# Side-chain swaps in a minibinder against a SnoaL-like protein

A tryptophan stood out among the aliphatic and polar side chains of the binding site, a mostly β-stranded surface on a SnoaL-like domain-containing protein from Actinomycetes. A helical minibinder of 70 residues was modelled against this surface. All structures and binding outcomes described here came from computation rather than experiment.

Target sequence: MSSAHALYGRWITELWNGRPVAAELVTDDFVGHWPGREVQGPDALAQIIEQTRNMFSDLSFAIQVGPLSEGELVAGRWVGTGHGPHGPVSFTGNDILRLAADGRRFAEYWTGTSAG

Starting binder: SRAAAEFLAFLFRHIRRNRAIPPLREFVTGYIRDLLDAIAEGRDTPEDMRAFRERFERRFEELRRRVAAQ

Each mutant was built from, and compared with, the best design up to that point, termed the reference. All swaps were made in the binder.

## 1. R16W+R19W

Binder R16, in helix 1, formed salt bridges with target E70 and E72, hydrogen-bonded to the E70 backbone and lay against L73. The binder's loop residue R19 had no steady partner. The mutant was expected to bind far more weakly than the reference. It could not be placed reliably on the target, but losing the charge pairing with the two glutamates was a plausible cause.

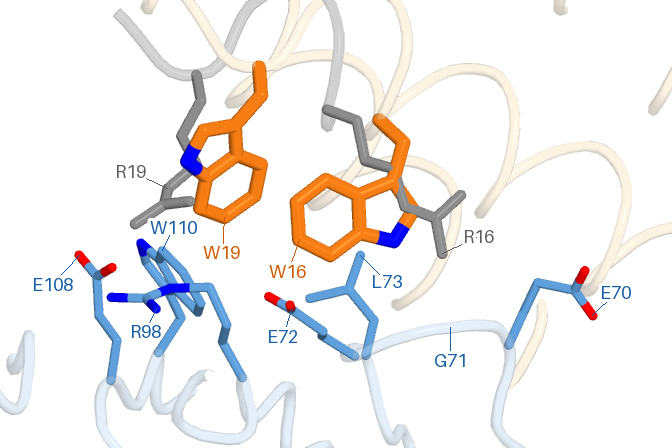
R16W+R19W near target E70, E72, L73 and R98, with old side chains in gray, new ones in orange and target residues in blue. Throughout, dashed lines are the polar contacts of just the one model drawn; the discussion ignores those that don't recur across predictions.

## 2. R19K

Binder R19, which made no lasting contact, became lysine. No appreciable effect on affinity was predicted. Lysine kept the positive charge and likewise found no partner.

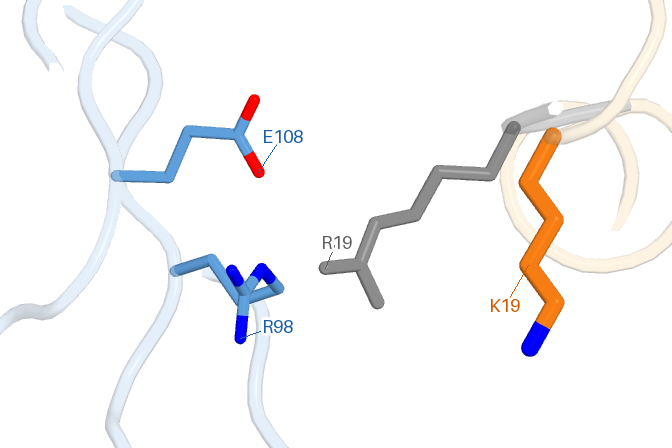
R19K with target R98 and E108.

## 3. G30L

Leucine replaced binder G30, a helix 2 residue without a steady target contact. Neither mutant nor reference emerged as the better predicted binder. Binder A9 now touched target E70, but the leucine itself engaged nothing, which probably explained the tie.

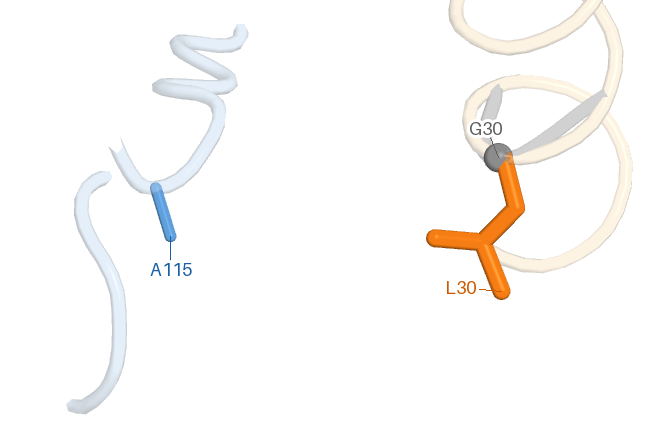
G30L with target A115.

## 4. F12I+T29I

Binder F12, in helix 1, rested against target S69, E70, L73, V74 and A75, while T29, in helix 2, met target I96 and W110. Following these swaps, predicted binding was reduced. Position 29 kept its partners, but I12 no longer reached V74 or A75. Binder R16 also lost its salt bridge to target E70, although binder E26 gained a hydrogen bond to W110. The contacts pointed to the missing aromatic ring, but the swaps were not separated.

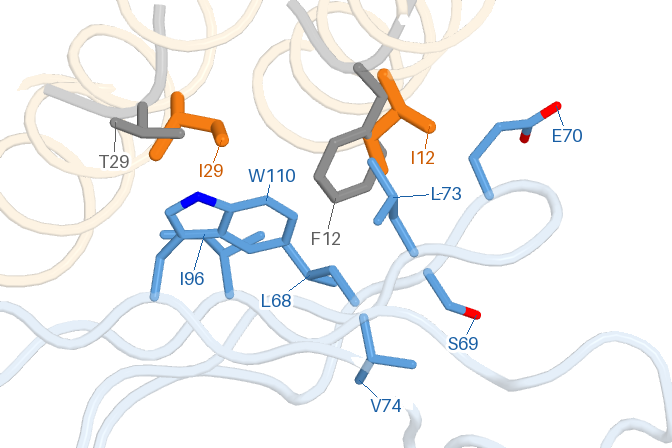
F12I+T29I with target S69, E70, L73, V74, I96 and W110.

## 5. L36S

Serine replaced binder L36, which sat in helix 2 against target G76 and N94. Computed binding was far worse, and no dependable bound arrangement emerged. A glycine leaves room above a strand, and serine was probably too small and polar to fill it as leucine had.

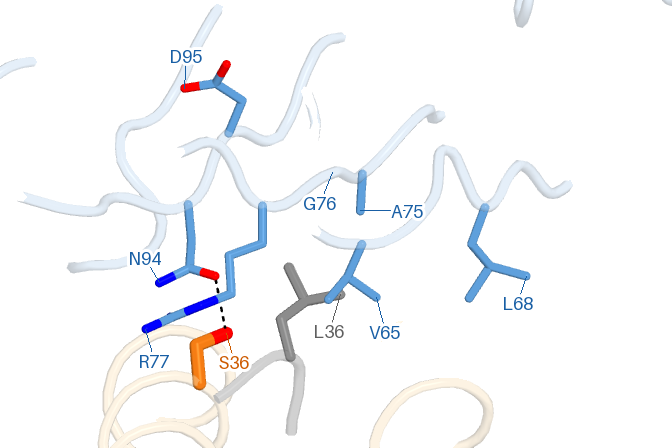
L36S with target V65, A75, G76 and N94.

## 6. R33S

Binder R33, in helix 2, touched target N94 and hydrogen-bonded to it through the backbone. The serine mutant was expected to bind more tightly and became the reference. S33 kept that bond, added another to N94 and contacted target G112. Nearby, binder Y31 reached target A115, and binder D34 hydrogen-bonded to target S114. The short side chain apparently let the target's C-terminal segment settle against the helix.

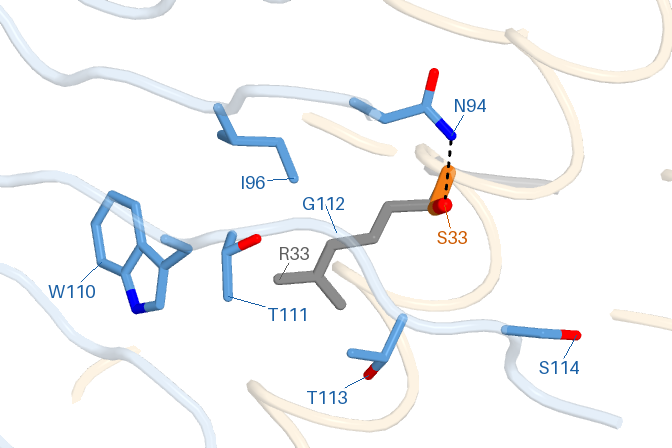
R33S with target N94, G112, T113 and S114.

## 7. R19P

In the new reference, binder R19 formed a salt bridge with target E108 while lying against the like-charged target R98. Of the reference and the proline mutant, the better predicted binder was the reference. P19 held no steady contact. The lost interactions may have mattered, or proline may have constrained the loop unfavorably.

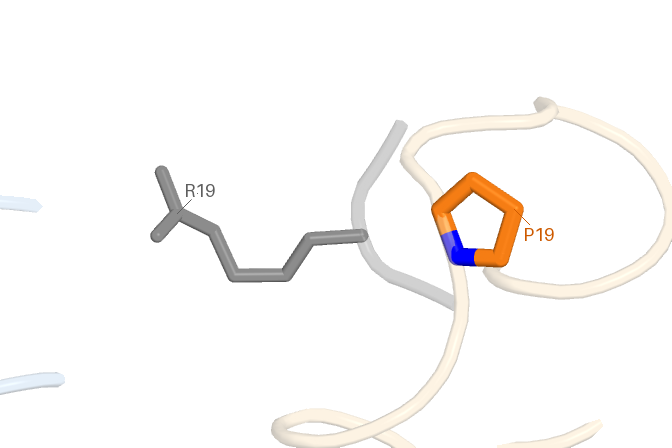
R19P, with the old binder laid onto the new pose and no target residue near enough to draw.

## 8. L8M+T29L

Binder L8, in helix 1, contacted target L68 and A75, and binder T29 lay on target I96 and W110. Following the two swaps, modelled binding was enhanced, and both were carried forward. The new residues kept the same partners, while binder R19 lost its salt bridge and binder R25 left target W110. Flexible methionine might have fitted better, and leucine might have suited a nonpolar patch better than threonine, but neither could be credited alone.

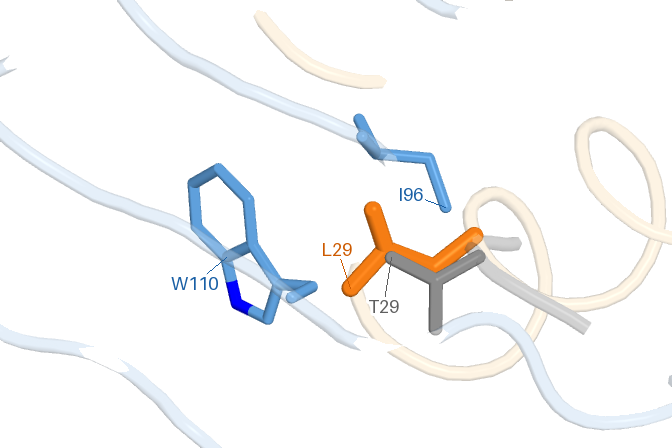
T29L with target I96 and W110.

## 9. G30S

Binder G30 by now grazed target T113, S114 and A115. With serine in its place, predicted binding was essentially unaffected. S30 rested on A115, a contact presumably too small to matter.

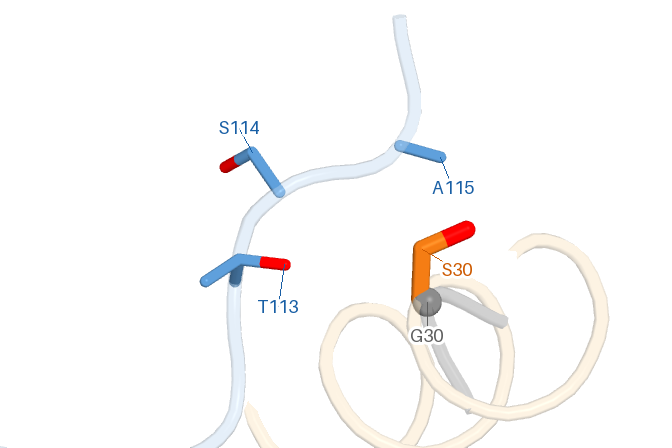
G30S with target T113, S114 and A115.

## 10. L29I

Binder L29, lying on target I96 and W110, was exchanged for its isomer. The mutant was expected to bind about as tightly as the reference, so leucine stayed. Isoleucine covered the same residues, suggesting that this patch accepted either shape. This indirectly supported F12I as the liability in mutant 4.

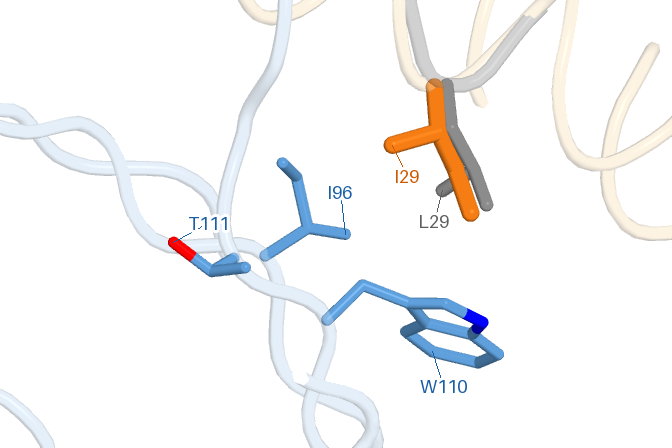
L29I with target I96, W110 and T111.

## 11. I32F

Phenylalanine replaced binder I32, which pressed on target I96 from helix 2. The predicted effect on affinity was strongly detrimental. F32 only brushed target A75 and I96, and binder M8 lost contact with A75. The ring probably did not fit the available space and disturbed the neighboring packing.

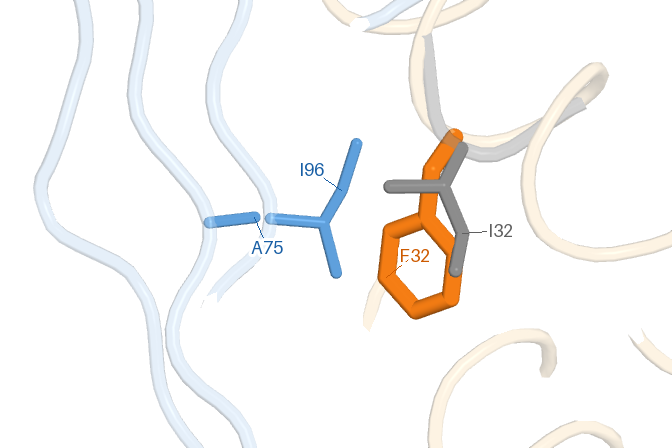
I32F with target A75 and I96.

## 12. R13Y

Tyrosine replaced binder R13, a helix 1 residue salt-bridged to target E70. Neither design was predicted to be the better binder, and arginine was retained. Y13 made no lasting contact, so the bridge appeared dispensable, perhaps because binder R16 still paired with E70.

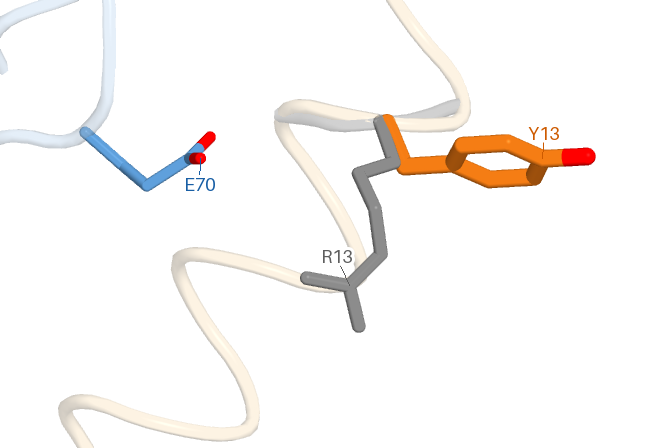
R13Y with target E70.

## 13. L36F+I39V

Binder L36 touched target V65, A75, G76 and N94, and binder I39, one helical turn later, also met V65. Following the swaps, computed binding was reduced. V39 kept its partner, whereas F36 gained target L68 and R77 but left N94. The backbone hydrogen bond of binder S33 also moved from N94 to R77. The bulkier ring may have displaced helix 2, although a cost from the shorter valine could not be excluded.

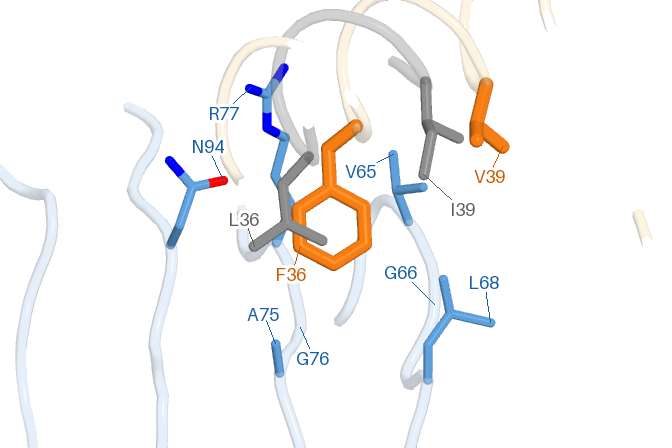
L36F+I39V with target V65, L68, G76, R77 and N94.

## 14. Y31S

Binder Y31, in helix 2, leaned on target A115. With serine there, predicted binding was better, and the mutant became the reference. S31 scarcely reached A115, which binder F27 now contacted, while binder I15 left target L73. Removing a bulky ring may have eased the fit of the target's tail, but the contacts did not clearly explain the gain.

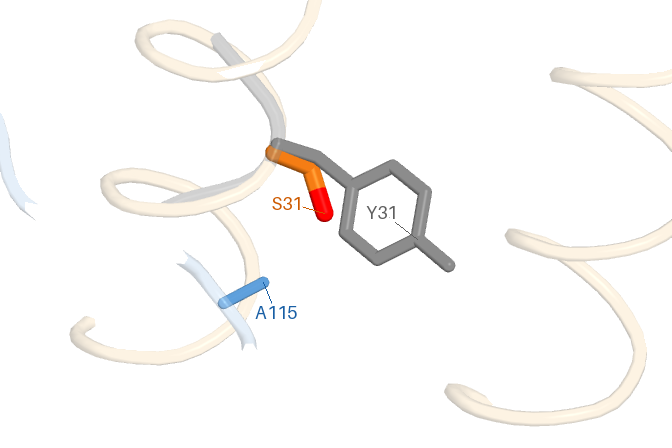
Y31S with target A115.

## 15. F12T+L36Q

Binder F12 still covered target S69, E70 and L73 through A75, while binder L36 met target A75, G76 and N94. The mutant was expected to bind far more weakly than the reference. T12 retained only E70 and L73, and binder R16 lost both its hydrogen bond and its salt bridge to E70. Q36 kept leucine's partners and added hydrogen bonds to the target backbone at G76 and D95. These probably could not repay the lost aromatic packing and the burial of a polar amide, though each swap's share was unknown.

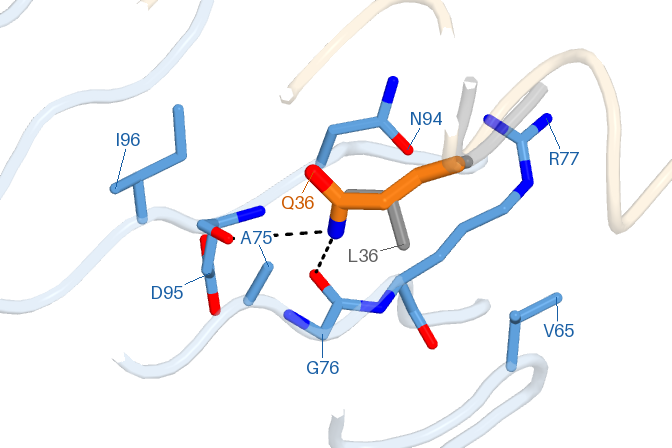
L36Q with target A75, G76, N94 and D95.

## 16. R19E

Binder R19, close to the positive target R98, became glutamate. No appreciable effect on affinity was expected, and the swap was not kept. Charge reversal removed a possible repulsion, but E19 found no steady partner, suggesting that charge mattered little here.

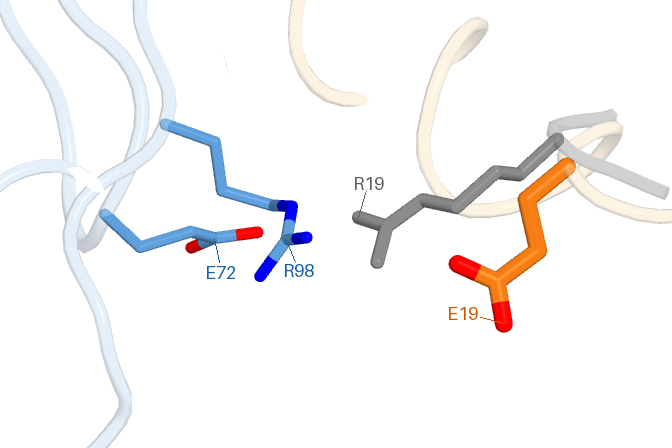
R19E with target E72 and R98.

## The resulting design and the preferences of the target

The best design was mutant 14, carrying L8M+T29L+Y31S+R33S, and it was predicted to bind far better than the starting binder.

Final binder: SRAAAEFMAFLFRHIRRNRAIPPLREFVLGSISDLLDAIAEGRDTPEDMRAFRERFERRFEELRRRVAAQ

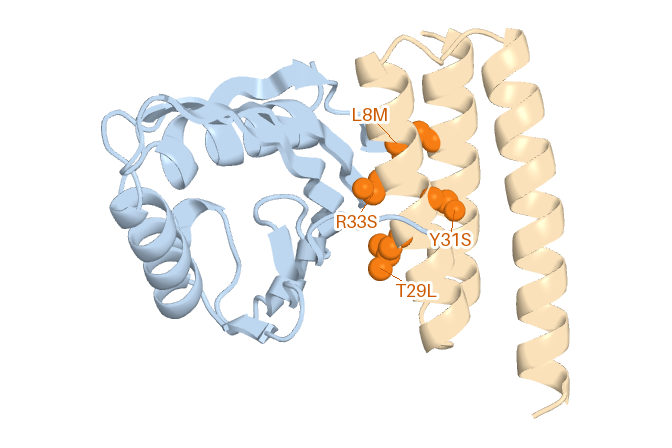
The final complex, with the target in pale blue, the binder in pale orange and side chains that differ from the start as orange spheres.

On binder helix 1, the predictions favored an aromatic F12 spread across target S69, E70 and L73 through A75, and a positive R16 facing target E70 and E72, although both preferences were inferred from double swaps. Binder M8 supplied nonpolar contact with target L68 and A75.

On helix 2, they favored medium-sized aliphatic side chains: leucine or isoleucine at 29 against target I96 and W110, isoleucine at 32 against I96, and leucine at 36 over target G76. Serine was preferred to the larger starting residues at 31 and 33, near target A115 and N94 respectively. Binder D37 paired with target R77 but was never varied, while binder positions 13 and 30 tolerated the swaps tried.

The predictions argued against phenylalanine at binder position 32 and probably at 36, polar residues at 36, smaller residues at 12, and proline at the otherwise permissive position 19. Added hydrogen bonds did not rescue mutants that had lost central nonpolar packing.